The target is a CinA C-terminal domain-containing protein from Lactobacillales.

Target sequence: MTLEETLVNELLSRHITITAAESLTAGEFQSTLGNVPGVSEVFEGGFVTYSNQVKEQLLQIPSEVIDENGVVSEPTAIWMANQARSIMNKDLGVSFTGVAGPDTLEGDPAGTVWIGIAYGTQYTYAKQFHFTGDRNQIRAAAVKAGLEMALDMIHRY

Starting binder sequence: MIEKLKRLIKALEFLIDQYLYFKKRADDDGDDGDSEEYVKFYAKYIKLIAKRLAKALKEFIAEELQ

Predicted complex (target, then binder):
């Protein structure tokens, strides 16, 4: 079974719903979930928030979070995950913010990615990754890591 | 207006739950550095969201509940 099939089957069996907020991955995480038959029972939709303004507008993230910490940061990833979860009224929110490249962003090299996860209001964290490869390889690696973090979260709690 | 209030309330609930989690962890395990940093982080955003909620509540009261 693929990683996304494993995750979706676990979500279905546990009756856990999921959403996401995607910047650099531009919808690839949500599209990957969409490949799994039956996913509509646990996944209704989510966000692609490619700009700072859209993150603030659609996810209701205070501008201070991004202005003070940068858009590729632990605080921004945490806020993105929680706000997606809260706005969509889901159990689990997964977020992706980072540098797909080839250029740097905020001094961070391509491949720098923060992935956030929020499970209810009690279990929230973000993790930093340094992926290698071209733009598409970095985005694909981020999606895989996000699937792994989501699966790990629901297995722990 | 009501949706804005609801979203601010939900954000505050999230922030308070995270603050309490890290506060308990810092108290139980002593100052490990990371827990105290998260306590300060969530306290900052509790204050920010609380101020925005107070403003939104005043507007709601003046405009809808008068």
């Amino acid at each position: 079974m693929t990683l996304e099939e494993t995750l979706v089957n676990e979500l279905l069996s546990r009756h856990i719903t999921i959403t996401a907020a995607e910047s650099l991955t531009a919808g690839e995480f949500q599209s990957t979930l969409g490949n799994v038959p039956g996913v509509s029972e646990v996944f209704e939709g989510g966000f692609v928030t490619y700009s700072n303004q859209v993150k603030e507008q659609l996810l209701q993230i205070p501008s201070e979070v991004i202005d003070e910490n940068g858009v590729v940061s632990e605080p921004t990833a945490i806020w993105m995950a929680n706000q997606a979860r809260s706005i969509m009224n889901k159990d689990l929110g997964v977020s992706f913010t980072g540098v797909a490249g080839p250029d740097t962003l905020e001094g961070d090299p391509a491949g720098t990615v923060w992935i956030g996860i929020a499970y209810g209001t009690q279990y929230t964290y973000a993790k930093q990754f340094h992926f290698t490869g071209d733009r598409n390889q970095i985005r694909a690696a981020a999606v895989k890591a996000g699937l792994e973090m989501a699966l790990d979260m629901i297995h722990r709690y | 207006m009501i949706e804005k209030l609801k979203r601010l309330i939900k954000a505050l609930e999230f922030l308070i739950d995270q603050y309490l989690y890290f506060k308990k962890r810092a108290d139980d395990d002593g100052d490990d550095g990371d827990s105290e940093e998260y306590v300060k982080f969530y306290a900052k955003y509790i204050k920010l969201i609380a101020k925005r909620l107070a403003k939104a509540l005043k507007e709601f009261i003046a405009e809808e509940l008068q």

All structures and effects on binding described here are computed predictions, not measurements.

## Round 1

Were the binder to take on A11L+F14L+F41K, the predicted result would be weaker binding than at the start. In the starting binder, Phe14 on helix 1 rests against the target's Asn82, Thr121 and Thr124, Ala11 grazes target Gln83, and Phe41 on helix 2 covers target Pro75. The variant cannot be placed reliably on the target, so the loss of two aromatic rings is only a possible cause. The starting design stays.

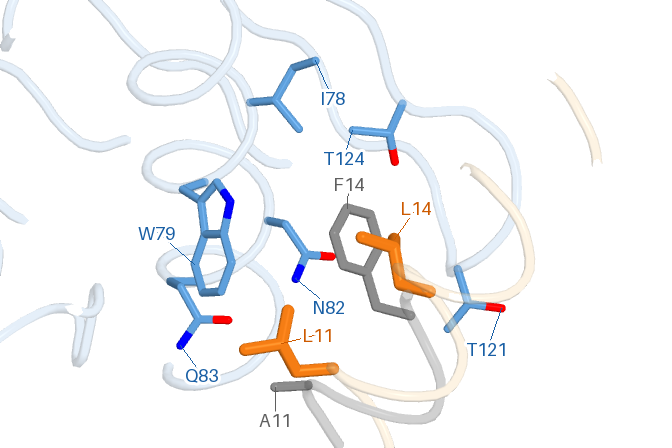
F14L and A11L near target Asn82, Gln83 and Thr124, with old side chains in gray, new ones in orange and target residues in blue. Throughout, dashed lines are the polar contacts of just the one model drawn; some don't hold up in repeat predictions, and the text doesn't count them.

## Round 2

Y21H+E37H likely makes a better binder than the starting design. Neither original residue holds a lasting contact, whereas His21 lies against target Tyr123 and His37 hydrogen-bonds to target Glu74. Histidine suits both places, offering a flat ring to an aromatic neighbor and a donor to a carboxylate. Binder Gln18 also gains a bond to the backbone of target Thr124, though binder Asp17 loses its bond to target Thr121. Either substitution could be responsible, and both are carried forward.

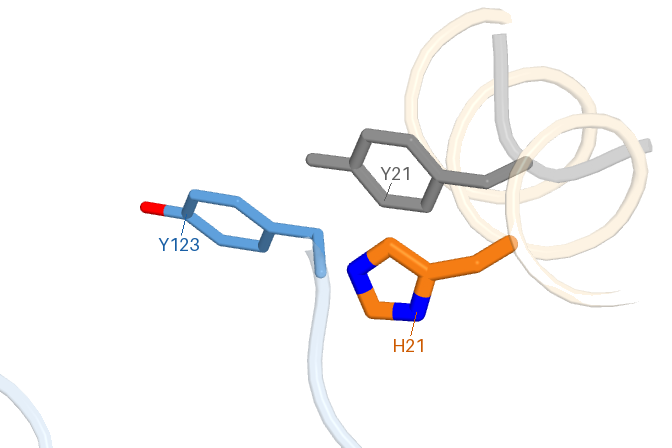
Y21H beside target Tyr123.

## Round 3

F22V+Y38V+R52K is predicted to render the binder far less potent than the best design so far. Before the change, binder Phe22 leans on target Tyr123, binder Tyr38 bonds to target Glu74 and meets Tyr125, and binder Arg52 forms a salt bridge with target Glu64. No dependable complex emerges for the variant. Lysine preserves the charge, so the short valines are the likelier cause. None of the three is kept.

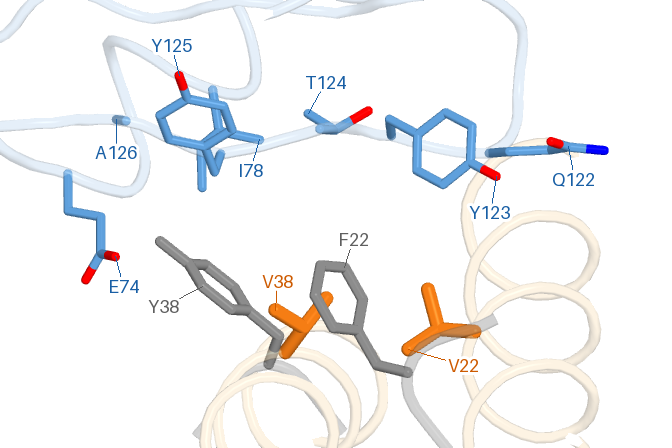
Y38V and F22V with target Glu74, Tyr123 and Tyr125.

## Round 4

With F14Y+Y38N, the expected result is a large loss of binding, and the pair is dropped. Position 14 gains a hydroxyl on a ring that sits against target Asn82 and Thr124. Asparagine at 38 can still donate a hydrogen bond, but probably lacks the reach to engage target Glu74 and Tyr125. The variant's placement is too uncertain to check either effect.

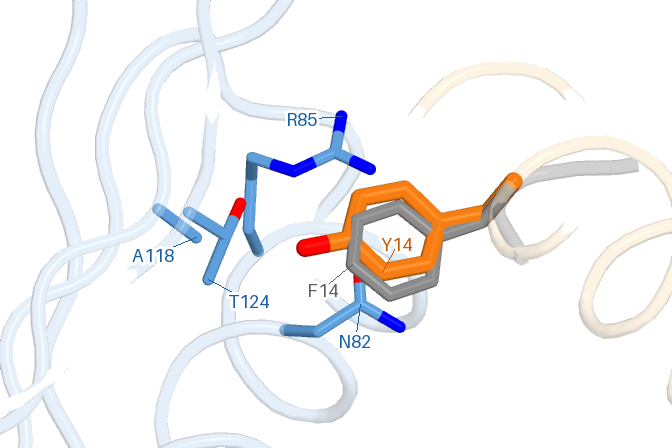
F14Y, overlaid on the earlier design's pose, near target Asn82, Arg85 and Thr124.

## Round 5

Y38T+L48M likely gives a far poorer binder than the best design so far. Threonine removes the long phenol that reaches target Glu74, while methionine puts a more flexible chain where binder Leu48 meets target Pro62 and Glu64. The new contacts cannot be trusted, and the pair is discarded. Three large setbacks now share the removal of Tyr38, although none isolates it.

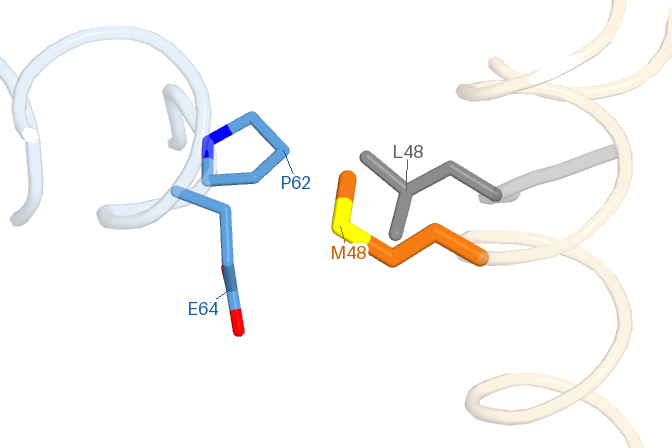
L48M next to target Pro62 and Glu64.

## Round 6

F14I+H37N+Y45R renders the binder much less potent in the prediction and is not adopted. Binder Tyr45 normally lies across target Val65, Pro75 and Trp79 and bonds to Asn69, a largely nonpolar setting that would seem to suit arginine poorly. The other substitutions remove the rings facing target Asn82 and Glu74. With no credible binding arrangement to inspect, the three effects remain unresolved.

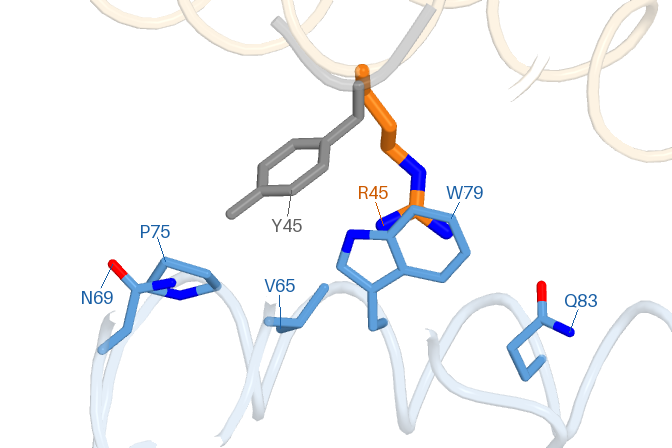
Y45R, overlaid on the earlier design's pose, among target Val65, Asn69, Pro75 and Trp79.

## Round 7

Were the binder to adopt K44V+Y45L+I49V, predicted binding would fall sharply. Valine cannot replace the salt bridge from binder Lys44 to target Glu68, and positions 45 and 49 both shrink where they meet target Trp79. Thinner cover over that tryptophan is a plausible cause, though the variant has no well-defined position on the target. The best design so far stands.

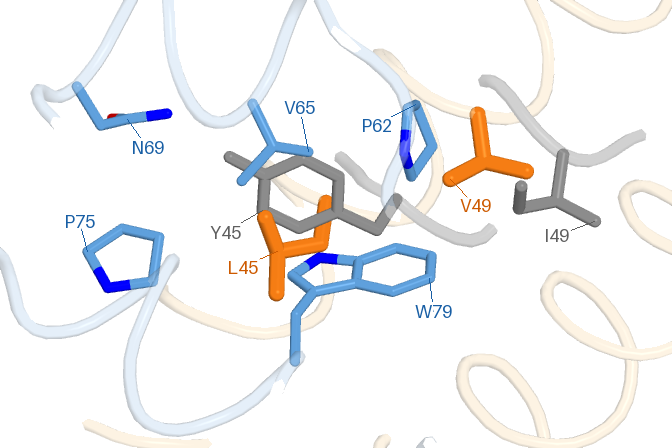
Y45L and I49V around target Val65, Pro75 and Trp79.

## Round 8

K10Q+F14T+Y42V probably yields a much poorer binder and is set aside. In the best design so far, Lys10 and Tyr42 hydrogen-bond to the target backbone at Ser86 and Thr124, respectively, and Tyr42 also touches target Ile78. Small, beta-branched residues at 14 and 42 offer less surface than the rings they replace and tend to suit helices poorly. Either could matter, but no reliable complex is available to tell.

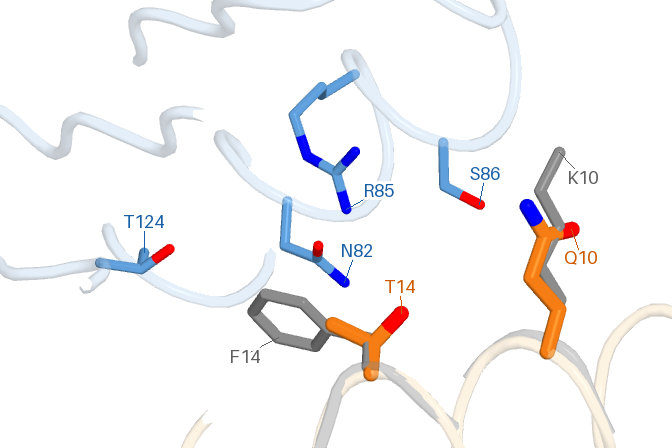
F14T and K10Q, overlaid on the earlier design's pose, near target Asn82, Ser86 and Thr124.

## Round 9

F14W is predicted to render the binder far more potent than the best design so far. Phe14 contacts target Asn82 and Thr124. Trp14 keeps both, hydrogen-bonds to them, and extends to target Ile78, Trp79 and Thr121. The larger indole appears to fill the space between the target's helix and strand while offering an NH to its polar lining. Binder Asp17 also regains its bond to target Thr121, while binder Tyr38 leaves target Tyr125. Made alone, this substitution earns the credit and is carried forward.

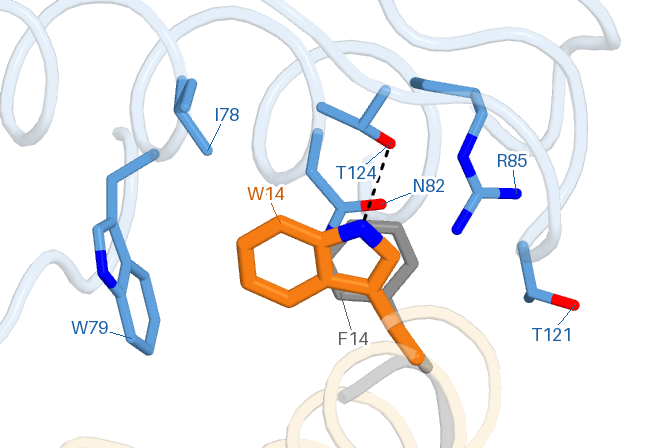
F14W among target Ile78, Trp79, Asn82, Thr121 and Thr124.

## Round 10

Adding A11V+F22L+F41P would bring a large loss of computed binding, so the set is dropped. Val11 makes fuller contact with target Trp79 than alanine does, but Leu22 loses a faint touch on target Thr124, and Pro41 gives up target Pro75 and Ile78. Binder His37 and Tyr38 both lose their bonds to target Glu74, perhaps because proline disturbs helix 2.

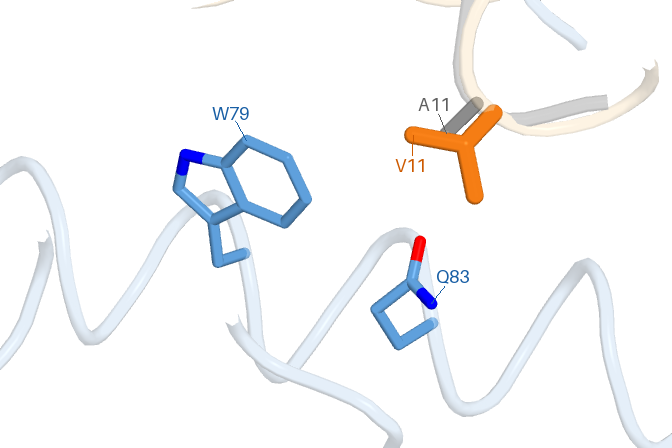
A11V beside target Trp79 and Gln83.

## Round 11

F41Q+Y42V+R52L likely makes a far poorer binder than the best design so far. Gln41 only brushes target Pro75, Val42 loses the light contacts of tyrosine, and Leu52 stays on target Pro62 but cannot pair with Glu64. The binder's bonds to target Glu74 disappear again, which suggests that a ring at 41 helps hold this part of helix 2 in place. Nothing is retained.

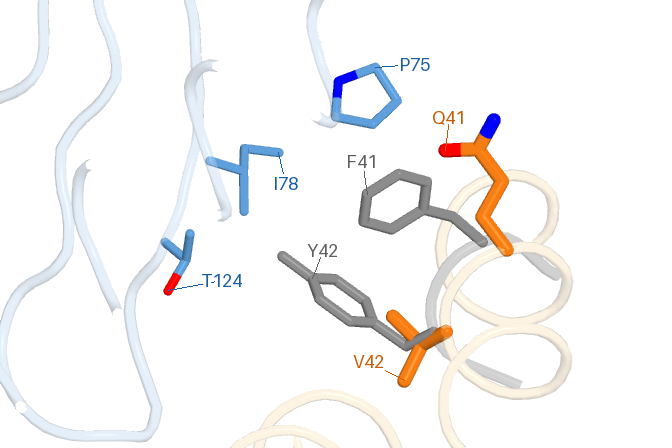
F41Q and Y42V with target Pro75, Ile78 and Thr124.

## Round 12

R7E+Y38L+Y42E leaves the binder less potent in the model and is not kept. Glu7 adds a hydrogen bond to target Gln60, which arginine only rests against. However, Leu38 has no hydroxyl for target Glu74 and merely skims its surroundings, and Glu42 finds no lasting partner. The helix 2 losses seem to outweigh the new bond.

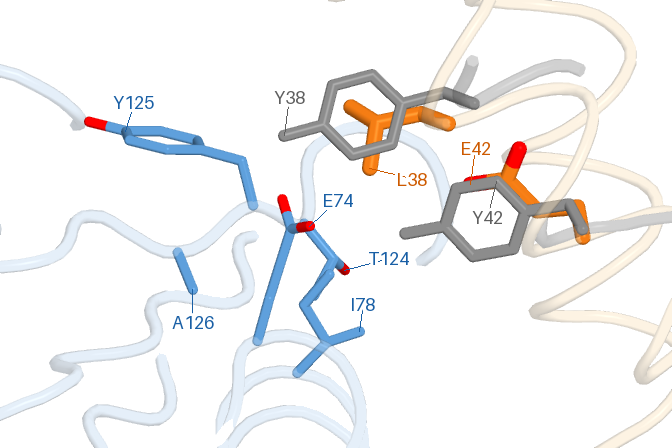
Y38L and Y42E near target Glu74, Ile78, Thr124 and Tyr125.

## Round 13

Were the binder to take on Q18G+F41Y, binding would be expected to weaken. Tyr41 preserves the ring's contacts with target Pro75 and Ile78 and adds a bond to Trp79. Gly18, however, forfeits glutamine's bonds to the target backbone at Thr121, Gln122 and Thr124, and may loosen helix 1. Glycine is the more plausible cause, but both substitutions are discarded.

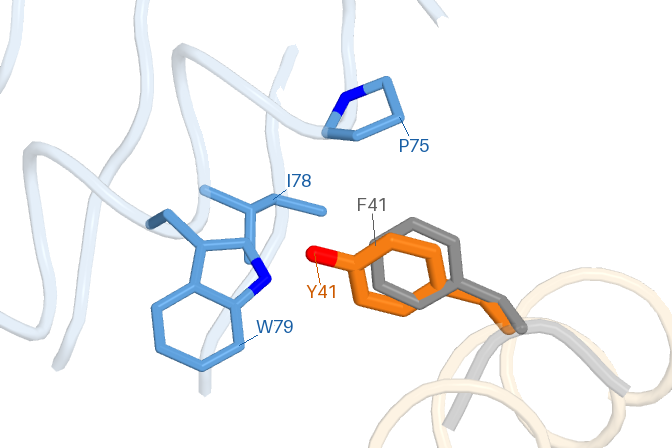
F41Y against target Pro75, Ile78 and Trp79.

## Round 14

D17N+Q18N+F22Y likely gives a better binder than the best design so far. Asn17 keeps the bond to target Thr121 and adds contact with Gln122. Asn18 gives up the backbone bond to target Gln122, retains those to Thr121 and Thr124, and gains one to the Thr124 side chain. The new hydroxyl of Tyr22 reaches that same threonine's backbone. Meanwhile, binder Trp14 shifts its hydrogen bonding to target Gln83. A closer polar match to the strand may explain the gain, and all three go forward together.

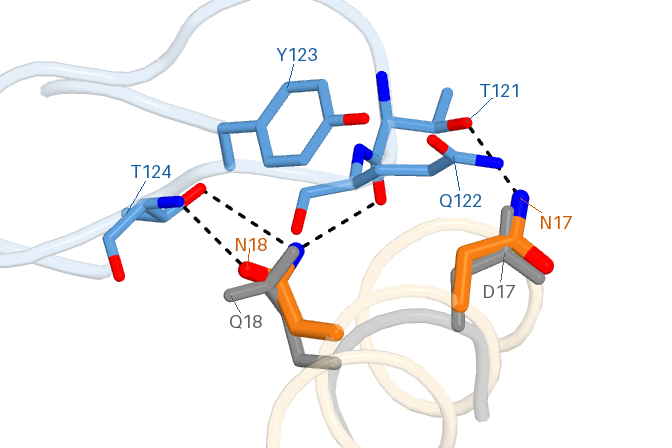
Q18N and D17N along target Thr121, Gln122, Tyr123 and Thr124.

## Round 15

H37N+Y45D is computed to make the binder less potent, and the pair is rejected. Asn37 loses histidine's hold on target Glu74. Asp45 hydrogen-bonds to target Trp79 but abandons Val65, Asn69 and Pro75. A small charged group is probably a poor exchange for a ring covering this patch.

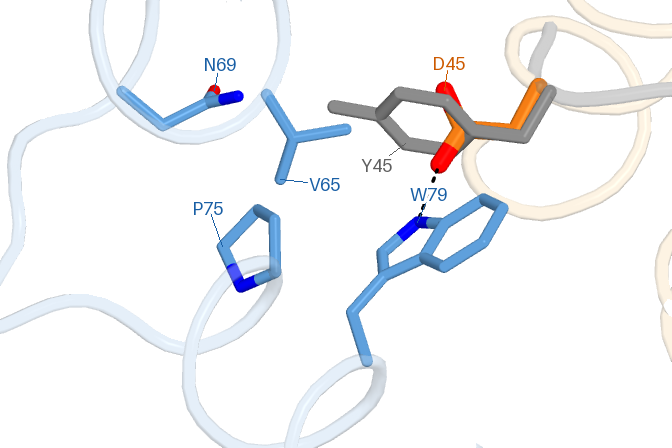
Y45D with target Val65, Asn69, Pro75 and Trp79.

## Round 16

With K10A+Y45T+R52E, the result would be a predicted loss of binding. Position 10 only grazes target Ser86 either way. Of tyrosine's partners on the target, Thr45 keeps just Trp79, and Glu52 replaces a salt bridge with a like charge beside target Glu64. Lost coverage and repulsion may both contribute, and the best design so far is unchanged.

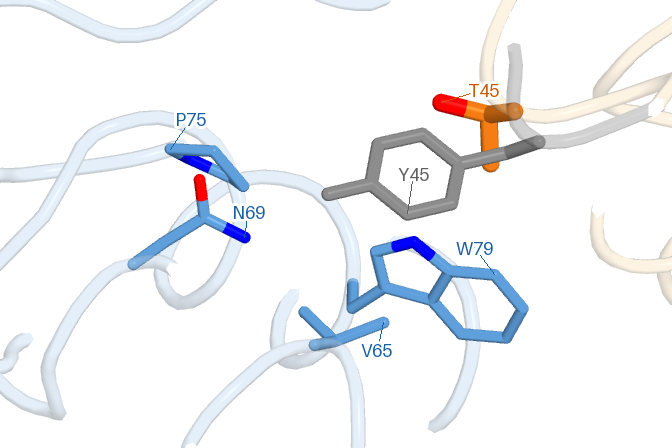
Y45T near target Val65, Asn69, Pro75 and Trp79.

## Round 17

A11Q+Y45F+R52K likely produces a better binder than the best design so far, and all three are kept. Gln11 retains alanine's contact with target Trp79, reaches Gln83 and bonds to the backbone of Gln60. Phe45 still covers target Val65, Pro75 and Trp79, suggesting that the lost bond to Asn69 is dispensable. Lys52 leaves target Pro62 but preserves the salt bridge with Glu64. Elsewhere, binder Trp14 bonds again to target Asn82 and Thr124, and binder Lys44 parts from target Glu68. Gln11 is a plausible source of the gain, but is not tested alone.

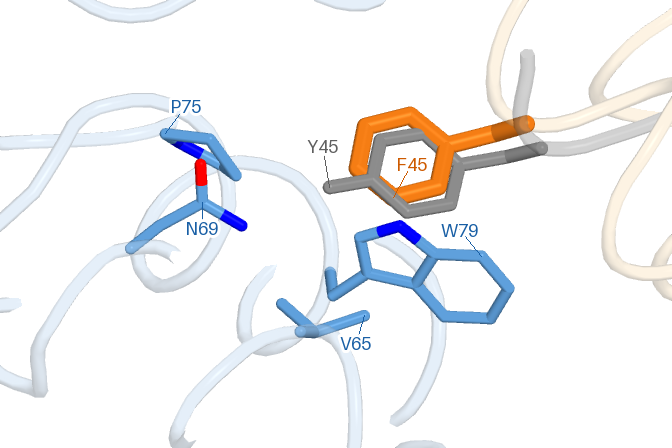
Y45F among target Val65, Asn69, Pro75 and Trp79.

## Round 18

H37R is predicted to leave the binder about as potent as the best design so far. Arginine forms a salt bridge with target Glu74 in place of histidine's hydrogen bond and close contact, and binder Phe41 no longer touches that glutamate. The exchange appears roughly even, and His37 stays.

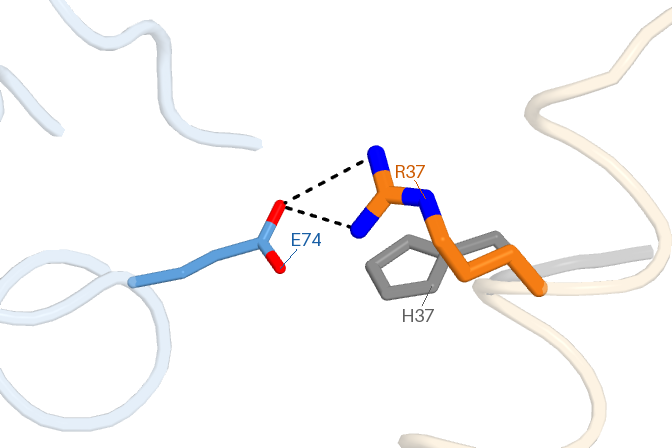
H37R facing target Glu74.

## The final design

The best design overall comes from round 17 and is predicted to bind far better than the start, with a confidently modelled interface. It carries A11Q+F14W+D17N+Q18N+Y21H+F22Y+E37H+Y45F+R52K.

Final binder sequence: MIEKLKRLIKQLEWLINNYLHYKKRADDDGDDGDSEHYVKFYAKFIKLIAKKLAKALKEFIAEELQ

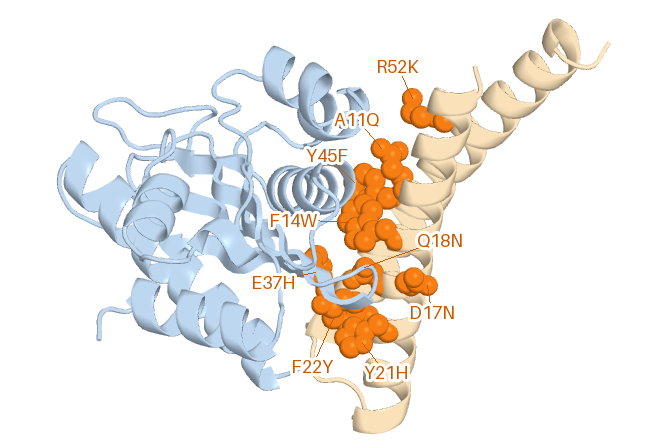
The final complex, with the target in pale blue, the binder in pale orange and side chains that differ from the start as orange spheres.

## What this target wants

The predictions most clearly favor tryptophan at binder position 14, spanning the target's Ile78, Trp79 and Asn82 on one side and Thr121 and Thr124 on the other. Most other preferences are inferred from grouped substitutions. On helix 1, they point to asparagines at 17 and 18 and tyrosine at 22 to hydrogen-bond along target Thr121 to Thr124, histidine at 21 against target Tyr123, and glutamine at 11 reaching target Gln60.

On helix 2, the predictions favor aromatic rings at 41 and 45 over the target's nonpolar patch of Val65, Pro75, Ile78 and Trp79, with binder Ile49 and, from helix 1, Leu15 also covering the tryptophan. Target Glu74 is served by tyrosine at 38 and histidine or arginine at 37, and target Glu64 by lysine or arginine at 52. The predictions argue against non-aromatic replacements at 14, 38, 41, 42 and 45, glycine or proline within the contacting helices, and a negative charge beside target Glu64.